# Editing a nanobody against a SET domain-containing protein

The target is a SET domain-containing protein, possibly just one domain of it: MSFVDCSKVDVLKTEKKGMGAFANQAIQKDTLIEKGVMRRILCEGNKNPYLFTWSENRDVWAFASGCATFYNTSIQPNCKVVRDFENDIFEIYALSDIQKGEELTHKYKSLEWRECFKELHNEIQ

The starting nanobody, numbered sequentially along its chain: DVQLQASGGGSVQAGGSLRLSCVASQNLNLFEWFGWYRQVPGSQRERVALILDDFKVYAGSVEGRFTISRDNAKNSIYLQMNNLKPEDSAVYYCRAGRDRGYWGQGTQVTVSS

Predicted starting complex, target first:
Amino acid sequence: MSFVDCSKVDVLKTEKKGMGAFANQAIQKDTLIEKGVMRRILCEGNKNPYLFTWSENRDVWAFASGCATFYNTSIQPNCKVVRDFENDIFEIYALSDIQKGEELTHKYKSLEWRECFKELHNEIQ
Amino acid sequence: DVQLQASGGGSVQAGGSLRLSCVASQNLNLFEWFGWYRQVPGSQRERVALILDDFKVYAGSVEGRFTISRDNAKNSIYLQMNNLKPEDSAVYYCRAGRDRGYWGQGTQVTVSS
Repeated sequence: MSFVDCSKVDVLKTEKKGMGAFANQAIQKDTLIEKGVMRRILCEGNKNPYLFTWSENRDVWAFASGCATFYNTSIQPNCKVVRDFENDIFEIYALSDIQKGEELTHKYKSLEWRECFKELHNEIQ
Repeated sequence: DVQLQASGGGSVQAGGSLRLSCVASQNLNLFEWFGWYRQVPGSQRERVALILDDFKVYAGSVEGRFTISRDNAKNSIYLQMNNLKPEDSAVYYCRAGRDRGYWGQGTQVTVSS
């Protein structure tokens, strides 16, 4: 069984802001979109927008395999991220039926408090 | 510090129902998610259900028959198991996700034909 599967996701240039993750096929609500592994990194994650918080206390950082770092944030996301800190894996599920070509978004856990996201948070309020 | 106490297992005939309960020693809002897992001898534990806030996901083999839920006032997570089949026989474990995985002790479910 593969620990990494991002085969339903394309990383493409967005019209306004860098890259984003997009569905390359229709995806049914509540089904798995992507799964992968996290690699823990010793660094100051507040300054690196490509790192995920990987603990409840915000003191562990990790880099995600696959396409996960390219999902943009939304206050009305169509994806849900499940983090398994014990096994260093993640899963991303569809919150709604998603059509081919639709952008995949989730709500960043660290959006309100990370320095690298401060401007982004203010823009989407 | 974190303890999860699972209960509600037992023996039932195929087609019957059981409700598993898991009581946490801390407020449920301190956890990112909860799940129910099951294990038959010689196999790895498999996740059968997960709840994160209002989001729920199920293994294909139990979808439509099992329902995960939570009651924050009782610090409890439940698994309602309907239309049980012999292949649902296993030791069931609750799990809570926070800074690591926290496991409850298992409760045996046995479904006879």

All structures and binding outcomes here are a model's predictions, and none comes from an experiment.

Step 1. With F55L, in the binder's CDR2 loop, computed binding goes up. Phenylalanine rests against target K80, Y93 and L95, while leucine keeps K80 and Y93 and trades L95 for D30. The smaller, branched side chain may fit this strand-and-loop patch more easily. F55L is carried forward in the running best.

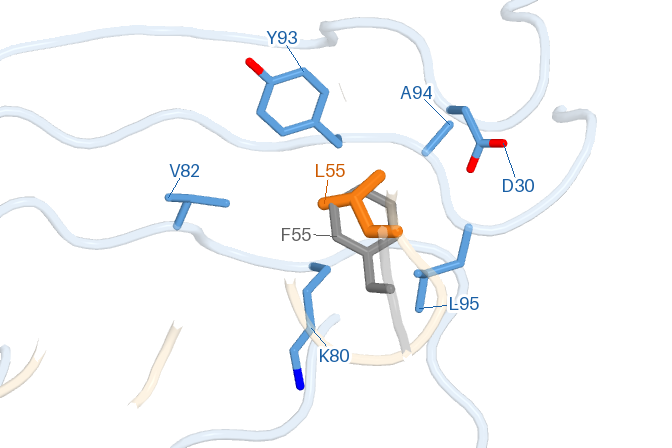
F55L near target D30, K80, Y93 and L95, with the old side chain gray, the new one orange and target residues blue. Only one of the repeated predictions is pictured each time, with dashes for its possible hydrogen bonds; the text counts only contacts that most of the models share.

Step 2. L55A is paired with R95Y in CDR3, and computed binding goes down. The model cannot place this variant reliably. Alanine offers target D30, K80 and Y93 less surface, and tyrosine lacks the charge behind binder R95's salt bridges to target D84 and E86. Either could be responsible, and neither is kept.

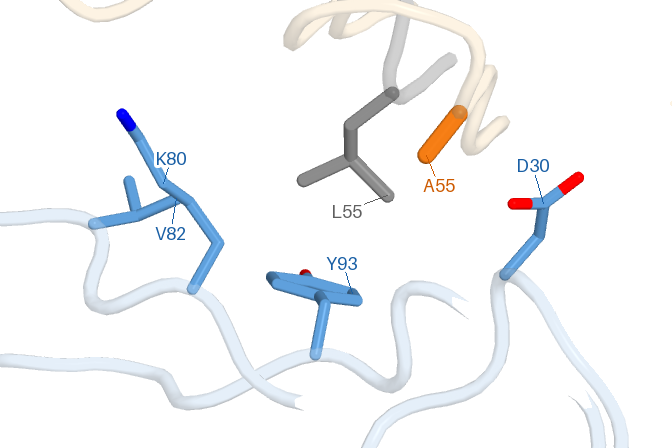
L55A beside target D30, K80, V82 and Y93.

Step 3. The CDR3 edits R95K and G101N send computed binding down. Lysine preserves the salt bridges to target D84 and E86. Where glycine only grazes target E86, asparagine hydrogen-bonds to D84 and the backbone of F85. Elsewhere, binder W33 loses touch with target D84, and binder R98 with target E56. These mixed changes do not clearly explain the decline, and the pair is dropped.

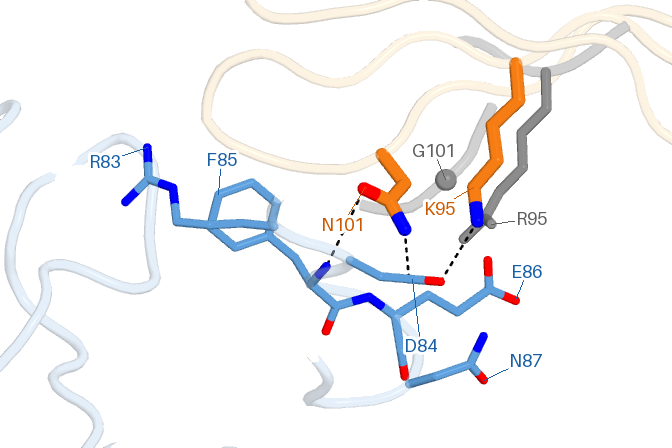
G101N and R95K with target D84, F85 and E86.

Step 4. G101A alone leaves computed binding about level. The added methyl group turns a glancing approach to target E86 into a real contact, apparently too modest to matter. The running best keeps glycine.

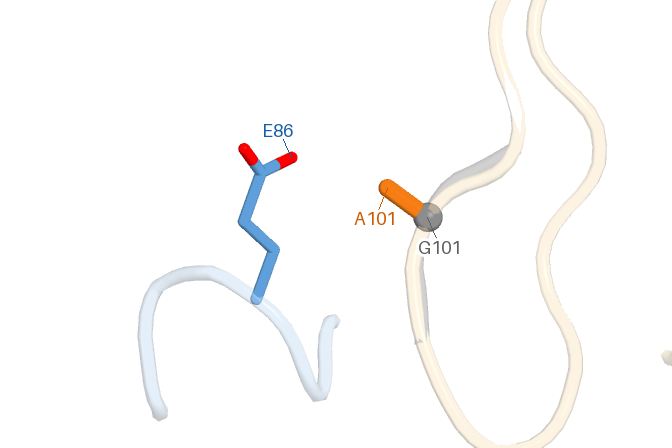
G101A next to target E86.

Step 5. D53E and L55E in CDR2 come with R98K in CDR3, and computed binding goes down sharply. In the running best, binder D53 forms a salt bridge with target K80, and binder R98 touches target E56. The variant has no dependable pose and is discarded. One possible cost is placing a charge where leucine lies against target Y93, close to the acidic D30.

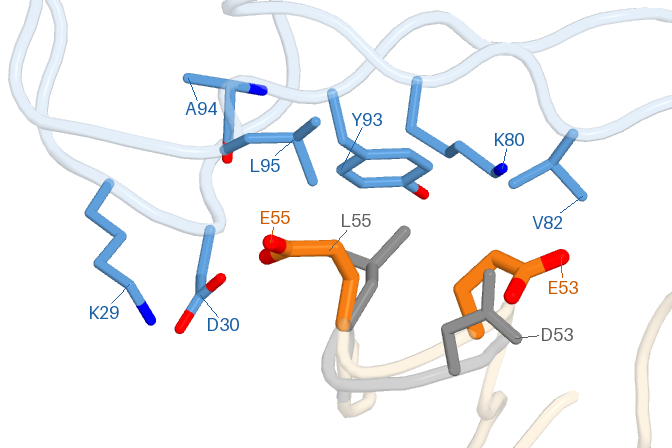
L55E and D53E, overlaid on the earlier design's pose, near target D30, K80 and Y93.

Step 6. After L52I, L55W and R98N, computed binding holds roughly steady. In CDR2, isoleucine keeps target K80 but loses V82, while tryptophan spreads over target K80, V82, Y93 and L95 and hydrogen-bonds to D30. Asparagine hydrogen-bonds to target E56, but binder D53 loses its salt bridge. Gains and losses may cancel, and the running best stands.

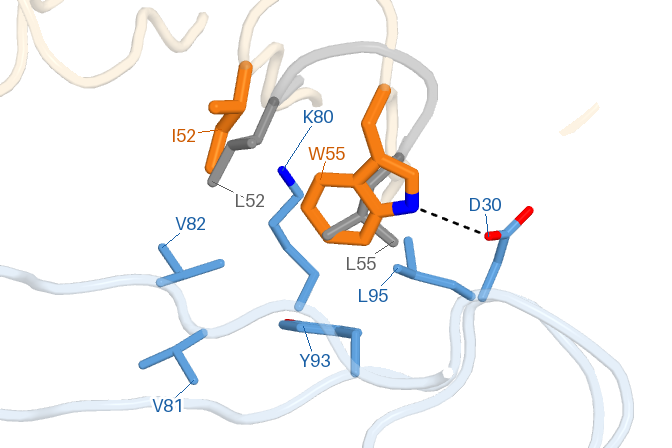
L55W and L52I among target D30, K80, V82, Y93 and L95.

Step 7. Combining W33S in CDR1 with L50Y and V57F in CDR2 drives computed binding far down. Binder W33 normally covers target V82 and D84 and hydrogen-bonds to the R83 backbone, a reach serine lacks. The other edits put bulky rings where smaller side chains meet target V82 and Y93. With no trustworthy pose, lost contact and crowding both remain guesses. None is kept.

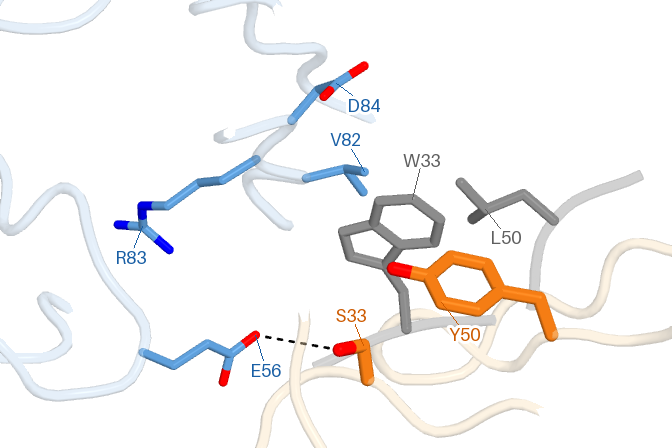
W33S and L50Y with target V82, R83 and D84.

Step 8. E32D in CDR1 joins L55F and V57L, and computed binding goes down steeply, leaving the placement uncertain. Phenylalanine 55 is accommodated in the starting design, so suspicion falls more on the other edits. Aspartate may be too short to keep binder E32's salt bridge with target R83, or leucine may fit target Y93 less well than valine. The running best is unchanged.

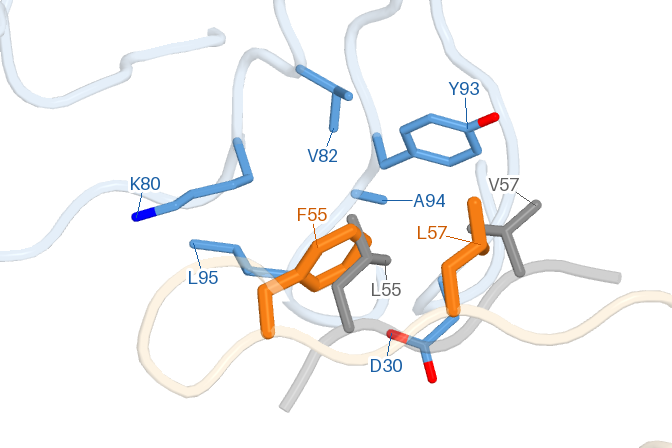
L55F and V57L near target K80, Y93 and L95.

Step 9. With E32Y, L50Y and G101N, computed binding goes a long way down. The edits remove the charge facing target R83 and add bulk beside target V82 and E86. The model settles on no clear arrangement, so their effects cannot be separated, and all are dropped.

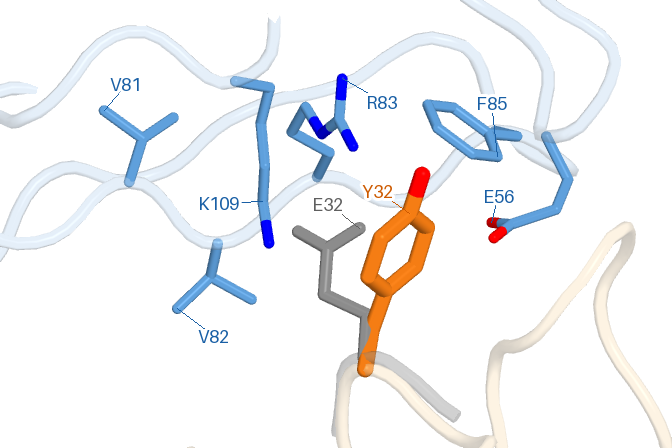
E32Y, laid onto the earlier design's pose, beside target V82, R83 and F85.

Step 10. E32L by itself takes computed binding sharply down. No reliable pose emerges, but this time the cost belongs to a single edit. Leucine is close to glutamate in size yet cannot form a salt bridge with target R83, which suggests that this charge pairing anchors the binder. Glutamate stays.

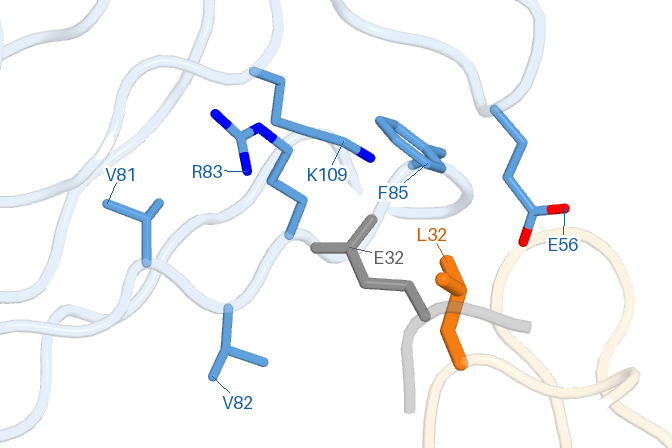
E32L with target R83, F85 and K109.

Step 11. L52I returns alongside D99E in CDR3, and computed binding goes down heavily. Binder L52 lies against target K80 and V82, while binder D99 hardly reaches target E56 and F85. L52I is tolerated with different partners in step 6, hinting that the longer acid is the trouble, perhaps through repulsion from target E56. There is no dependable structure to check this against, and neither edit is retained.

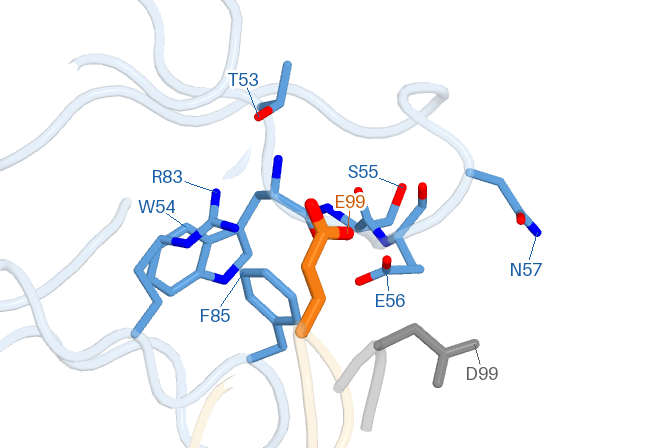
D99E, superimposed on the earlier design's pose, near target S55, E56 and F85.

Step 12. L55Y and V57T together bring computed binding far down. Both original side chains make nonpolar contact with target Y93. Tyrosine adds bulk and a hydroxyl, while threonine swaps a methyl for a hydroxyl. Burying those polar groups could be costly, though the variant's placement is too uncertain to tell. Both are set aside.

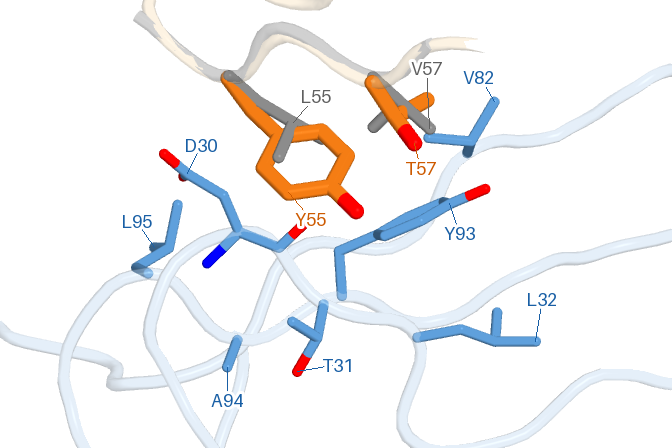
L55Y and V57T, overlaid on the earlier design's pose, with target D30, Y93 and L95.

Step 13. Under R95G and R100H, both in CDR3, computed binding goes down steeply, with no convincing pose. Glycine removes the side chain that bridges target D84 and E86, whereas binder R100 only brushes target F85. That makes R95G the likelier cause, although it is not tested alone. Both arginines stay.

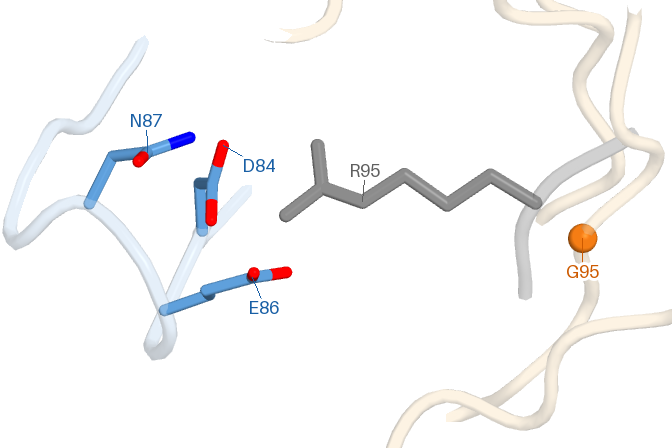
R95G opposite target D84, E86 and N87.

Step 14. L52V arrives with D99Y, and computed binding goes up. Valine keeps target K80 and gives up V82. Where aspartate makes little contact, tyrosine lies along target T53 to E56, R83 and F85, hydrogen-bonding to T53 and R83. Binder R98 also gains a salt bridge to target E56. A neutral ring plausibly suits this partly aromatic, partly acidic surface better than an acid does. Both edits enter the running best.

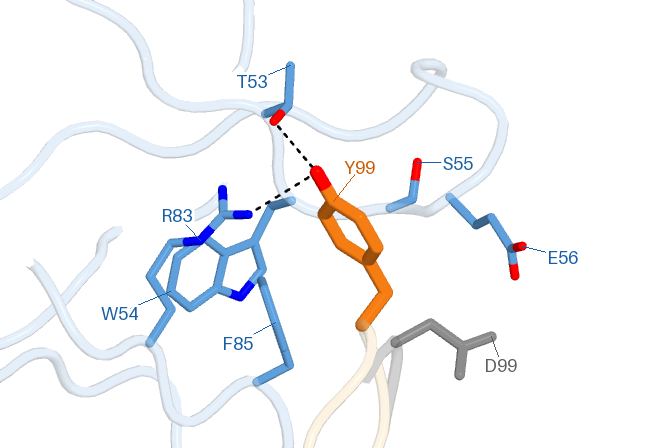
D99Y among target T53, W54, S55, E56, R83 and F85.

Step 15. With D53G, G97M and G101A, computed binding goes up sharply. Glycine 53 forfeits the salt bridge to target K80. In CDR3, methionine reaches target D84 and F85 from a position with no stable contact before, and alanine meets target E86. Binder W33 regains target D84, lost in step 14, while binder Y99 leaves target R83. Since G101A does little in step 4, methionine's added packing is an appealing explanation, but a more flexible CDR2 could also contribute. All three are carried forward.

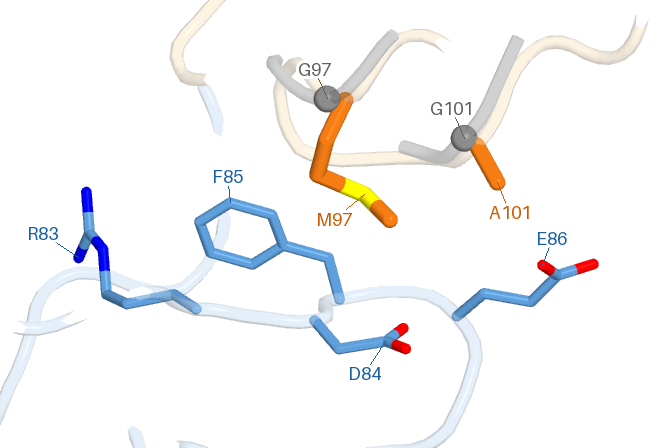
G97M and G101A beside target D84, F85 and E86.

Step 16. R95N and A101L push computed binding far down. Asparagine makes no lasting contact, so the salt bridges to target D84 and E86 vanish, and binder framework residue W103 also loses its hydrogen bond to E86. Leucine touches that same glutamate and adds a backbone hydrogen bond, apparently poor compensation for the missing charge. Neither edit is kept.

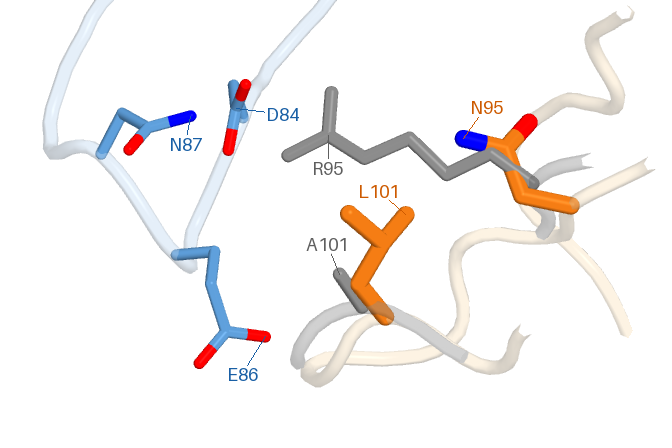
R95N and A101L with target D84, E86 and N87.

Step 17. The reversal Y99D sends computed binding down. Tyrosine's contacts with target W54, S55 and F85 disappear, and aspartate sits near the like-charged target E56. A new salt bridge from binder E32 to target K109 does not appear to offset this. The single edit shows that tyrosine contributes to the prediction in its own right, and it stays.

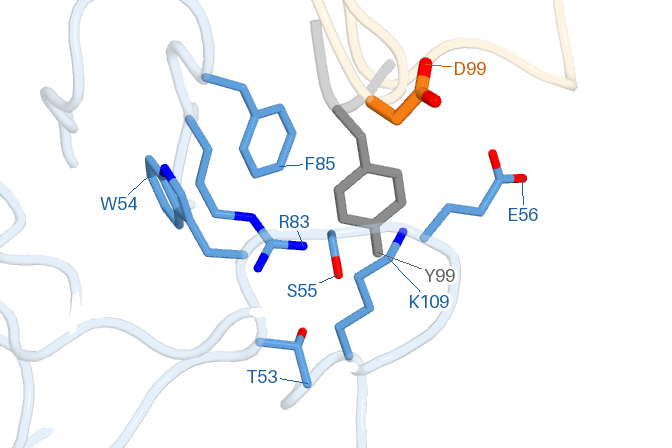
Y99D near target W54, S55, E56, F85 and K109.

The overall best is the design from step 15, which carries L52V, D53G, F55L, G97M, D99Y and G101A. Its interface is confidently modelled, and its computed binding is far above that of the starting nanobody.

Final sequence: DVQLQASGGGSVQAGGSLRLSCVASQNLNLFEWFGWYRQVPGSQRERVALIVGDLKVYAGSVEGRFTISRDNAKNSIYLQMNNLKPEDSAVYYCRAMRYRAYWGQGTQVTVSS

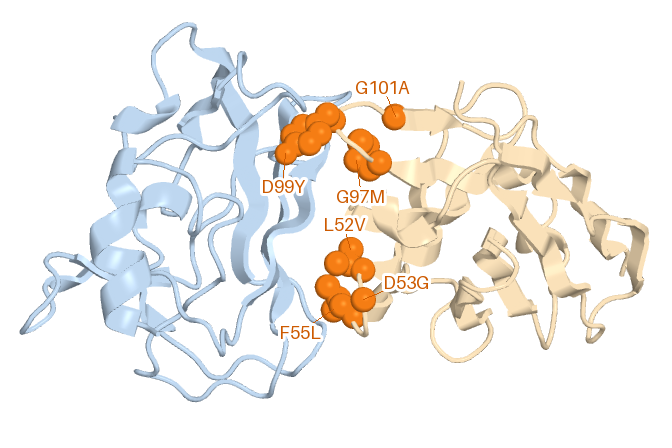
The whole final complex, with the target pale blue, the binder pale orange and side chains that differ from the start as orange spheres.

Against this target, the predictions favor matched charges: glutamate at binder position 32 for target R83, and arginine at 95 for target D84 and E86. Binder R98 pairs with target E56, and framework R47 engages target E91 and Y93. Binder W33 and W103 hydrogen-bond to the target's R83 backbone and E86, respectively. R47 and W103 are never edited, so their importance is untested.

Around these polar contacts, the predictions favor uncharged CDR3 side chains that cover the target's loops. Tyrosine at 99 has the clearest support, while methionine at 97 and alanine at 101 help only as part of a group of edits. In CDR2, the preferred design presents compact nonpolar residues, V52, L55 and V57, to the patch around target K80 and Y93, and does without the salt bridge from position 53.

The predictions argue against removing the charge at binder position 32 or 95, or placing an acid at 99. Shrinking W33, putting tyrosine at 50 and replacing V57 also look risky, though that evidence comes only from combined edits.